# Nanobody design review: a Jatrophihabitans PRC-barrel protein

The target is a PRC-barrel domain containing protein from an unclassified Jatrophihabitans.

Target sequence: MDAADLTCELIGRDVLDAAGQRLGRVDSLYRDFDTPDLAFAAVAMIRRGWRRLVFVPLAGATLGEASVMLRCGALLARRAPQVRPGCGLPVEREADLYRHYDIAYRPRERGAARLLTVGQGKHRR

Starting nanobody, numbered sequentially along the chain: QVQLQESGGGSVQPGGSLTLSCAASGYTFSLYTTGWFRQAPGKENEGVAAISDYGDKTTYADSVKGRFTISRDNAKDTVYLRMNSLKPEDTAIYYCASVIIYIFRPELYKYWGQGTQVTVSS

Here is the predicted structure of the unmutated complex.
């Protein structure tokens, strides 16, 4: 393998909470504009019969053999901002996401998005 | 710009001690796992120790358990490797590296320092 890519390792992997409860699978990955790499995963799950993407932080997560285990519990994760599949998180909801996980948020100039999709082309190979 | 700077390397006799430091800048250090890795001449890069972002989890290679201690000070954006009871086989270039998740696989670490030489000889 030329260079291992954390994106390739994470996409599609089962997501567990801190107690081992399954939340869903990694659908897509996001970086914060000012961080050097990944910050959040969008986790695919079913909510009230519909597919939703729920955003969870990767900080403090542990990579297992077939899963990724979050630092936070399932209750906190399931109450996080969510979007429909194929949608990104609207810029105006970024502050709510960061506040939900107690992560400092600094708006970008001109209302630009701070969360940027990472490696979407990687999972299409 | 992300930077990792190792220091504290040098030469020491077998049985001696050294403490390496890794000073981080250009990113939110307290959100990242940091690991120490080493490469001896003609050998592959190998994991030495890793510490989670909060410092609540640590991993050590079997060859260094009981002799080396990894620690971090998030107020100073610094990770340390205290190396005791050093042996000639510990001679290598030591690198620190960072990644967002807790993992002990060098190929998944994104950001790397330039390395510091540790030499243990009688």
């Amino acid at each position: 393998m030329d260079a291992a890519d954390l994106t390739c390792e994470l996409i599609g992997r089962d997501v567990l909470d801190a107690a081992g409860q399954r939340l869903g699978r990694v659908d897509s990955l996001y970086r914060d504009f000012d961080t050097p790499d990944l910050a959040f995963a969008a986790v695919a799950m079913i909510r009230r019969g519909w597919r939703r993407l729920v955003f969870v932080p990767l900080a403090g997560a542990t990579l297992g053999e077939a899963s990724v285990m979050l630092r936070c519990g399932a209750l906190l994760a399931r109450r996080a901002p969510q979007v429909r599949p194929g949608c990104g998180l609207p810029v105006e909801r970024e502050a709510d996401l960061y506040r939900h996980y107690d992560i400092a948020y600094r708006p970008r100039e001109r209302g630009a998005a701070r969360l940027l999709t990472v490696g979407q082309g990687k999972h299409r190979r | 710009q992300v930077q990792l700077q190792e220091s504290g390397g040098g030469s020491v006799q077998p049985g001696g001690s050294l403490t390496l430091s890794c000073a981080a800048s250009g990113y939110t250090f307290s959100l990242y796992t940091t690991g120490w890795f080493r490469q001896a001449p003609g050998k592959e890069n190998e994991g030495v120790a890793a510490i989670s972002d909060y410092g609540d989890k640590t991993t050590y290679a079997d060859s260094v358990k009981g002799r080396f201690t990894i620690s971090r000070d998030n107020a100073k954006d610094t990770v340390y490797l205290r190396m005791n009871s050093l042996k000639p086989e510990d001679t290598a270039i030591y690198y620190c590296a960072s990644v967002i998740i807790y993992i002990f696989r060098p190929e998944l670490y994104k950001y790397w320092g330039q390395g510091t030489q540790v030499t243990v000889s009688s």

All structures, and all judgments of whether binding rises, falls or holds, are computed rather than measured.

## 1. p.Tyr102Phe and p.Leu108Gln

The short version for p.Tyr102Phe with p.Leu108Gln, both in CDR3: much worse predicted binding. Phe102 keeps the backbone hydrogen bond to target Ala61 but loses the one to Leu63 and the packing against Thr62. Leu108 rests on target Ala4, Leu6 and Glu9, whereas polar Gln108 only grazes that area. Either loss could be responsible.

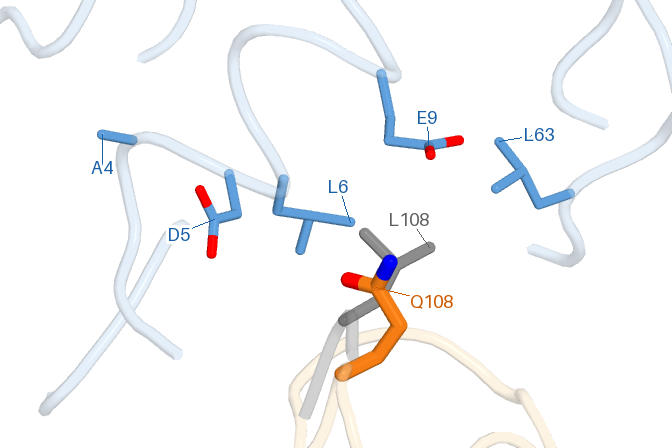
The p.Leu108Gln site near target Ala4, Leu6 and Glu9, with the old side chain gray, the new one orange and target residues blue. In every panel, a dashed line is a polar contact in that particular model; the text goes by what most predictions agree on, which may be fewer bonds.

## 2. p.Lys110Tyr

As for p.Lys110Tyr in CDR3, the binder is expected to bind worse. Lys110 only brushes target Asp37, while tyrosine covers Asp2, Ala3, Pro36 and Asp37. However, binder Val2, Tyr27 and Tyr32 come off Pro36. Losing that packing, or a positive charge near acidic residues, may outweigh the added contact.

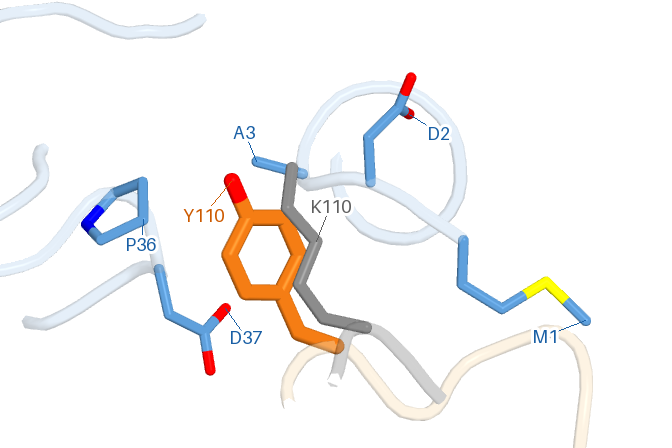
The p.Lys110Tyr site with target Asp2, Ala3, Pro36 and Asp37.

## 3. p.Thr28Arg

The binder with p.Thr28Arg in CDR1 is a stronger predicted hit and becomes the working design. Threonine has no stable contact, while the longer arginine hydrogen-bonds to the backbone of target Ala104, a plausible new anchor. The same Pro36 contacts disappear as in variant 2, so their loss alone probably does not explain that result.

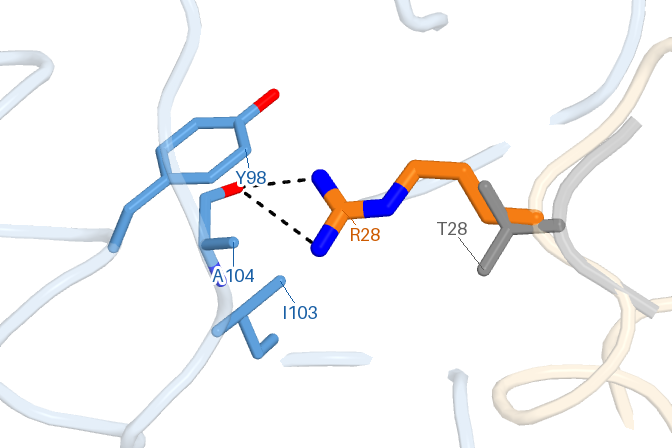
The p.Thr28Arg site with target Tyr98, Ile103 and Ala104.

## 4. p.Arg105Glu

Next is p.Arg105Glu in CDR3: modelled binding worsens. Arg105 forms a salt bridge with target Glu9, and glutamate finds no lasting partner, probably because the like charges repel. The working design keeps arginine.

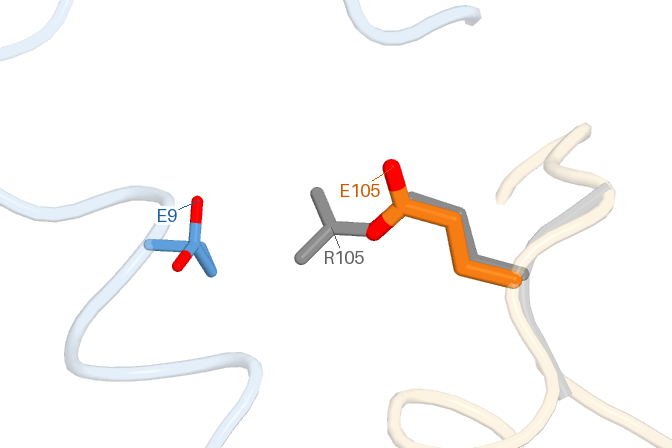
The p.Arg105Glu site with target Glu9.

## 5. p.Asp53Val and p.Tyr102Thr

In short, p.Asp53Val in CDR2 with p.Tyr102Thr in CDR3 gives much worse predicted binding. Val53 rests against target Gly60 but cannot reproduce aspartate's hydrogen bond to that backbone or its salt bridge to Arg71, although binder Asp56 now pairs with Arg71. Thr102 preserves the backbone bonds to target Ala61 and Leu63 but stops packing on Thr62. The two effects cannot be separated.

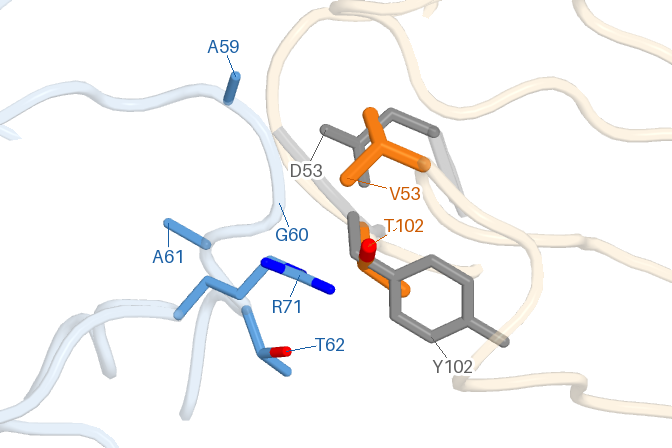
The p.Asp53Val and p.Tyr102Thr sites with target Gly60, Ala61, Thr62 and Arg71.

## 6. p.Tyr54Leu and p.Ile101Val

With p.Tyr54Leu in CDR2 and p.Ile101Val in CDR3, the binder ends up binding better in the model, and both carry forward. Leu54 lies against target Arg71 as tyrosine did, and binder Asp56 gains a salt bridge to it. Val101 stays on target Leu6, Ala61 and Leu63 while trading Thr62 for Leu58. Valine may fit this hydrophobic patch more comfortably, but neither substitution is tested alone.

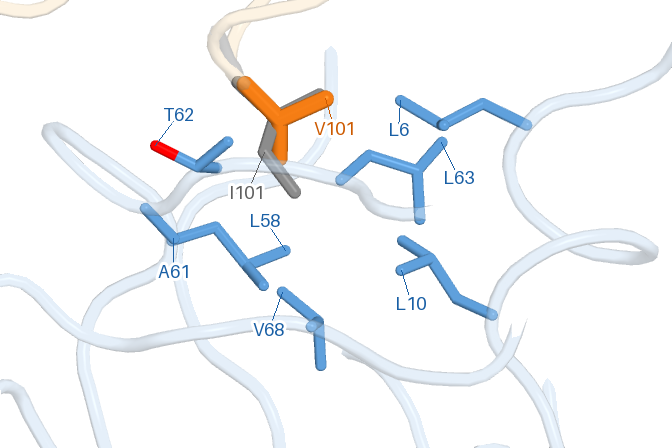
The p.Ile101Val site with target Leu6, Leu58, Ala61 and Leu63.

## 7. p.Leu54Phe

The binder with p.Leu54Phe is a comparable predicted hit to the working design, which keeps leucine. Both side chains lie against target Arg71, suggesting that an aliphatic or aromatic surface serves equally well.

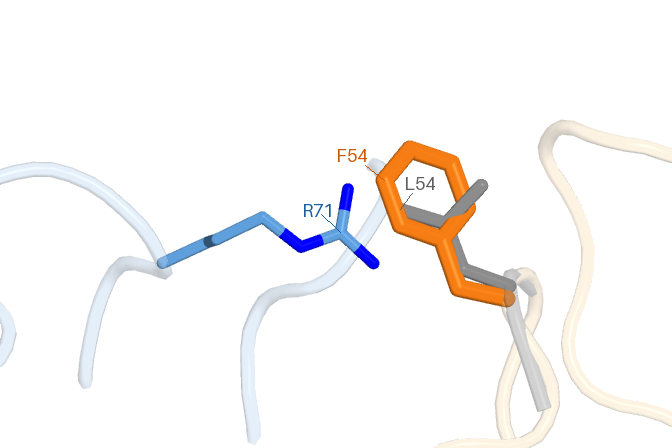
The p.Leu54Phe site with target Arg71.

## 8. p.Lys57Asn and p.Leu108Pro

Here the substitutions are p.Lys57Asn in CDR2 and p.Leu108Pro in CDR3: predicted binding worsens. The shorter Asn57 loses lysine's hydrogen bond to target Thr62. Pro108 only skims target Ala4, Leu6 and Glu9, where leucine packs on Glu9, and it also restricts the loop's backbone. Either could contribute, and neither is kept.

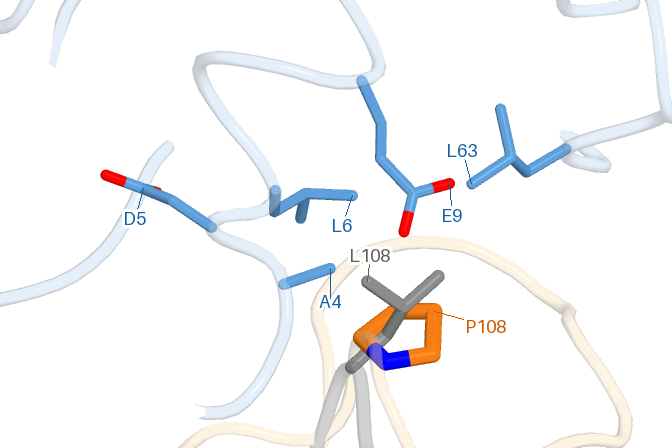
The p.Leu108Pro site with target Ala4, Leu6 and Glu9.

## 9. p.Tyr111Phe

The short version for p.Tyr111Phe in CDR3: likely better binding by prediction, so it joins the working design. Without its hydroxyl, the ring moves its packing from target Pro36 and Asp37 to Thr35 and Asp37. Binder Tyr27 now meets Thr35, and Tyr32 hydrogen-bonds to Asp37. The gain may come from several residues settling against this target loop.

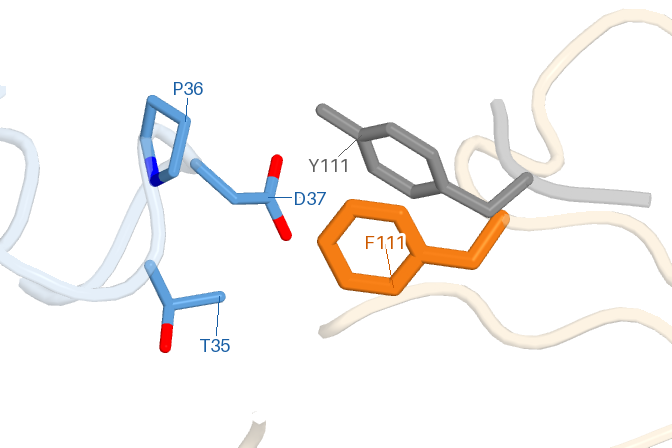
The p.Tyr111Phe site with target Thr35, Pro36 and Asp37.

## 10. p.Arg28Tyr and p.Ile103Met

As for p.Arg28Tyr in CDR1 with p.Ile103Met in CDR3, the binder is predicted to bind worse. Tyr28 hydrogen-bonds to target Arg106 and removes a like-charge approach to Arg114, but gives up the Ala104 backbone bond. Met103 touches target Leu63 as isoleucine did, though binder Val101 loses that contact. Variant 3 makes the missing arginine a reasonable suspect, without clearing methionine.

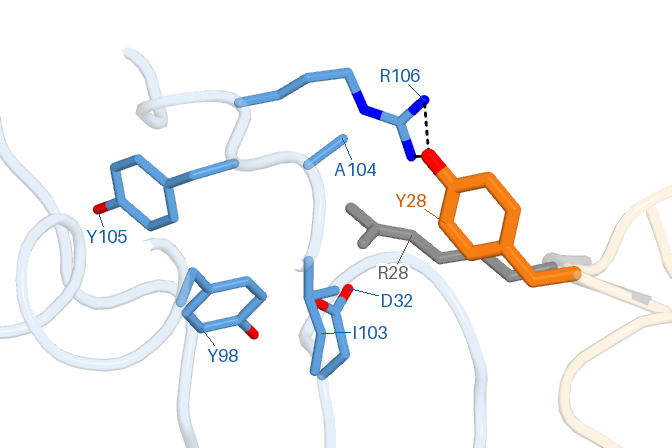
The p.Arg28Tyr site with target Ala104, Tyr105 and Arg106.

## 11. p.Ile100Leu and p.Val101Tyr

The binder with p.Ile100Leu and p.Val101Tyr in CDR3 is a far weaker predicted hit. Leu100 leaves target Leu38 and Leu58, contacting Asp37 and gaining a backbone bond with Gly60. Tyr101 reaches Leu38 and bonds to its backbone, but loses Ala61. The whole binder shifts, and its Arg28 releases target Ala104. The large ring may overfill the patch, though Leu100 could share responsibility.

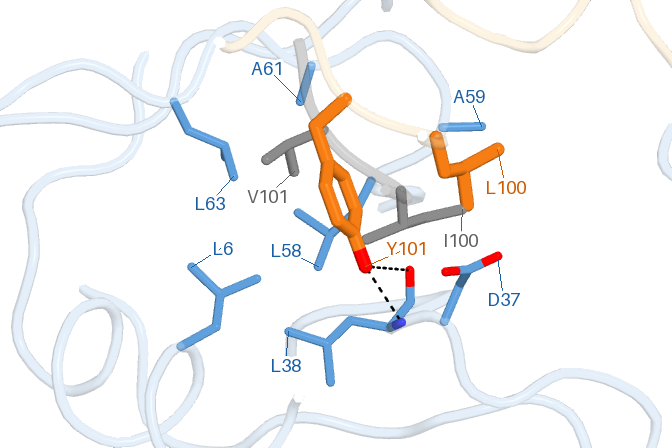
The p.Ile100Leu and p.Val101Tyr sites with target Leu6, Leu38, Leu58 and Leu63.

## 12. p.Tyr27Phe

Next is p.Tyr27Phe in CDR1: computed binding holds. Either ring rests on target Thr35, so the hydroxyl appears dispensable. Tyrosine stays.

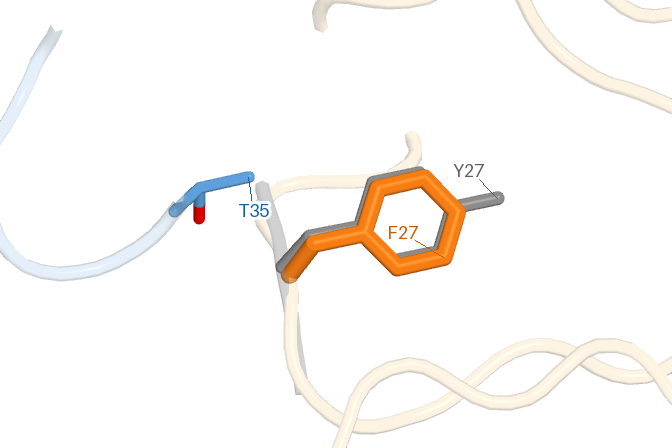
The p.Tyr27Phe site with target Thr35.

## 13. p.Asp53Asn

In short, p.Asp53Asn brings no predicted change, and aspartate stays. A hydrogen bond replaces the salt bridge to target Arg71. A neutral polar partner seems sufficient, perhaps because binder Asp56 still supplies a negative charge.

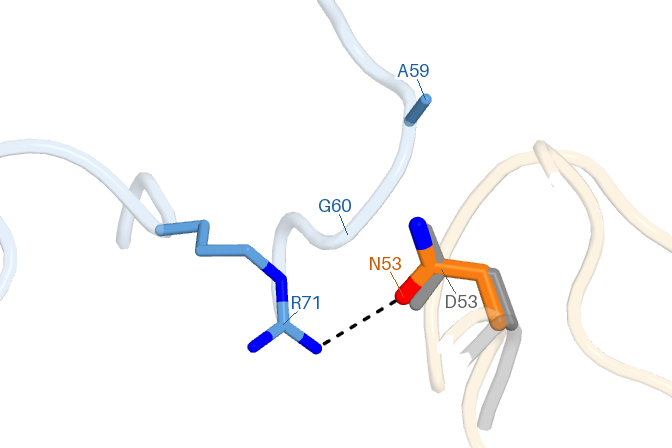
The p.Asp53Asn site with target Gly60 and Arg71.

## 14. p.Ile100Lys

With p.Ile100Lys, the binder is expected to bind about as well as before, and isoleucine stays. Lysine keeps the packing on target Leu38, Leu58 and Ala59, probably through its long carbon chain, and hydrogen-bonds to the Leu38 backbone. Binder Lys110 also gains a salt bridge with target Asp37. The cost of partly burying a charge may cancel these additions.

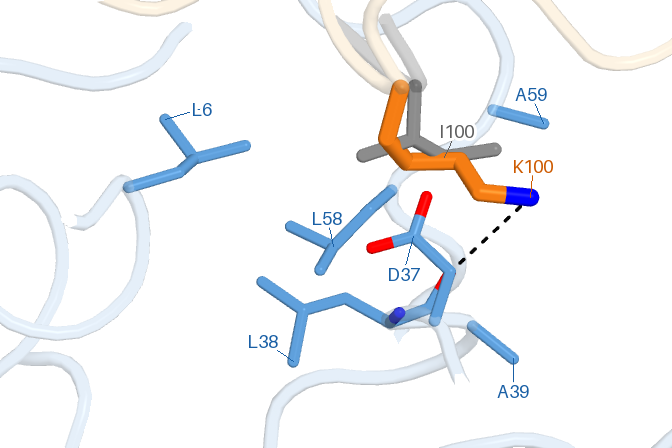
The p.Ile100Lys site with target Leu38, Leu58 and Ala59.

## 15. p.Leu54Phe

The binder with p.Leu54Phe, now alongside Phe111, is again a comparable predicted hit. The ring covers target Arg71 with no apparent advantage, so leucine remains.

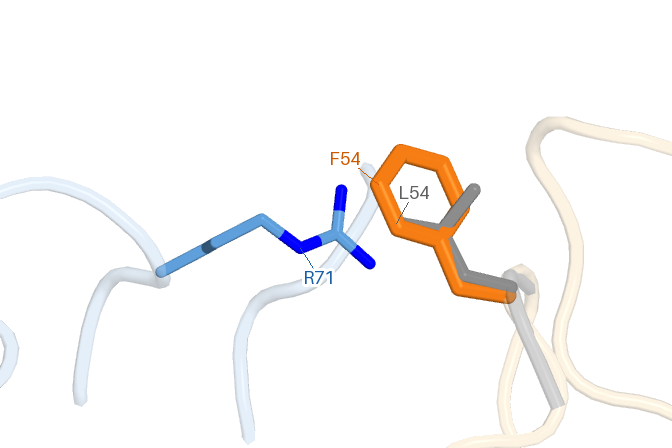
The p.Leu54Phe site with target Arg71.

## 16. p.Tyr32Phe

Here the substitution is p.Tyr32Phe in CDR1: modelled binding holds, and tyrosine is retained. Phenylalanine loses the hydrogen bond to target Asp37 but packs on both Thr35 and Asp37. That bond therefore seems replaceable, and is unlikely to explain variant 9 by itself.

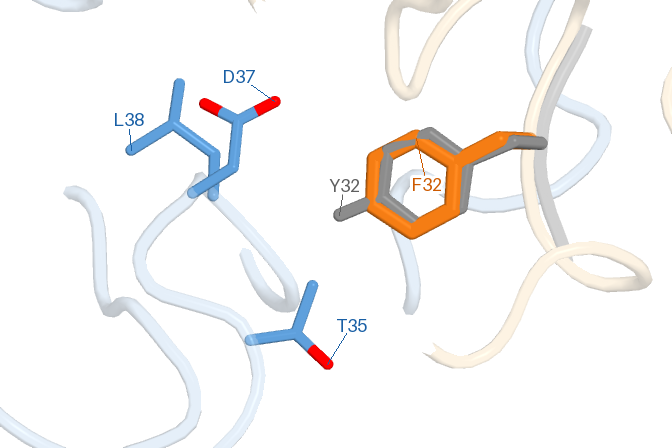
The p.Tyr32Phe site with target Thr35, Asp37 and Leu38.

## The resulting design

The best design, from variant 9, carries p.Thr28Arg, p.Tyr54Leu, p.Ile101Val and p.Tyr111Phe. Its predicted binding is far better than the starting nanobody's, and its interface is modelled with confidence.

Final sequence: QVQLQESGGGSVQPGGSLTLSCAASGYRFSLYTTGWFRQAPGKENEGVAAISDLGDKTTYADSVKGRFTISRDNAKDTVYLRMNSLKPEDTAIYYCASVIVYIFRPELYKFWGQGTQVTVSS

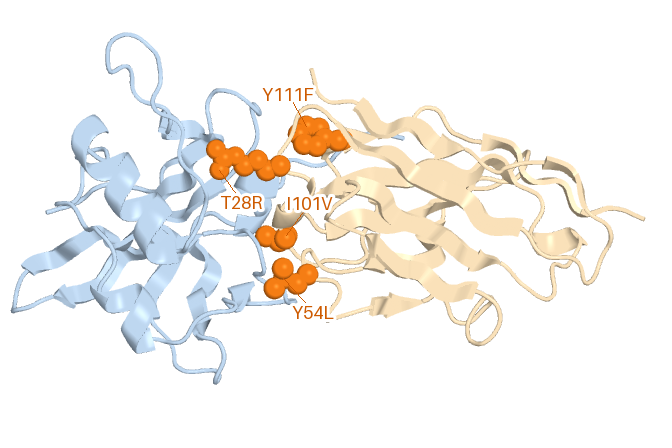
The final complex, with the target pale blue, the binder pale orange and side chains that differ from the start as orange spheres.

## What this target wants

The predictions favor a CDR3 that covers target Leu6, Leu38, Leu58 and Leu63 while pairing its backbone with Ala61 and Leu63. That means isoleucine or lysine at binder position 100, compact valine at 101, and retaining Tyr102 and Ile103. They also favor Arg28 reaching the target Ala104 backbone and Arg105 facing target Glu9.

Against target Thr35 to Asp37, the models prefer phenylalanine at binder position 111 and accept either tyrosine or phenylalanine at 27 and 32. Around target Arg71, they accept aspartate or asparagine at 53 and leucine or phenylalanine at 54, with Asp56 supplying a salt bridge.

The predictions argue directly against glutamate at binder position 105 and tyrosine at 110. Replacing Tyr102, Leu108 or Lys57, or introducing Val53 or Tyr101, also looks risky, though that evidence comes only from paired substitutions.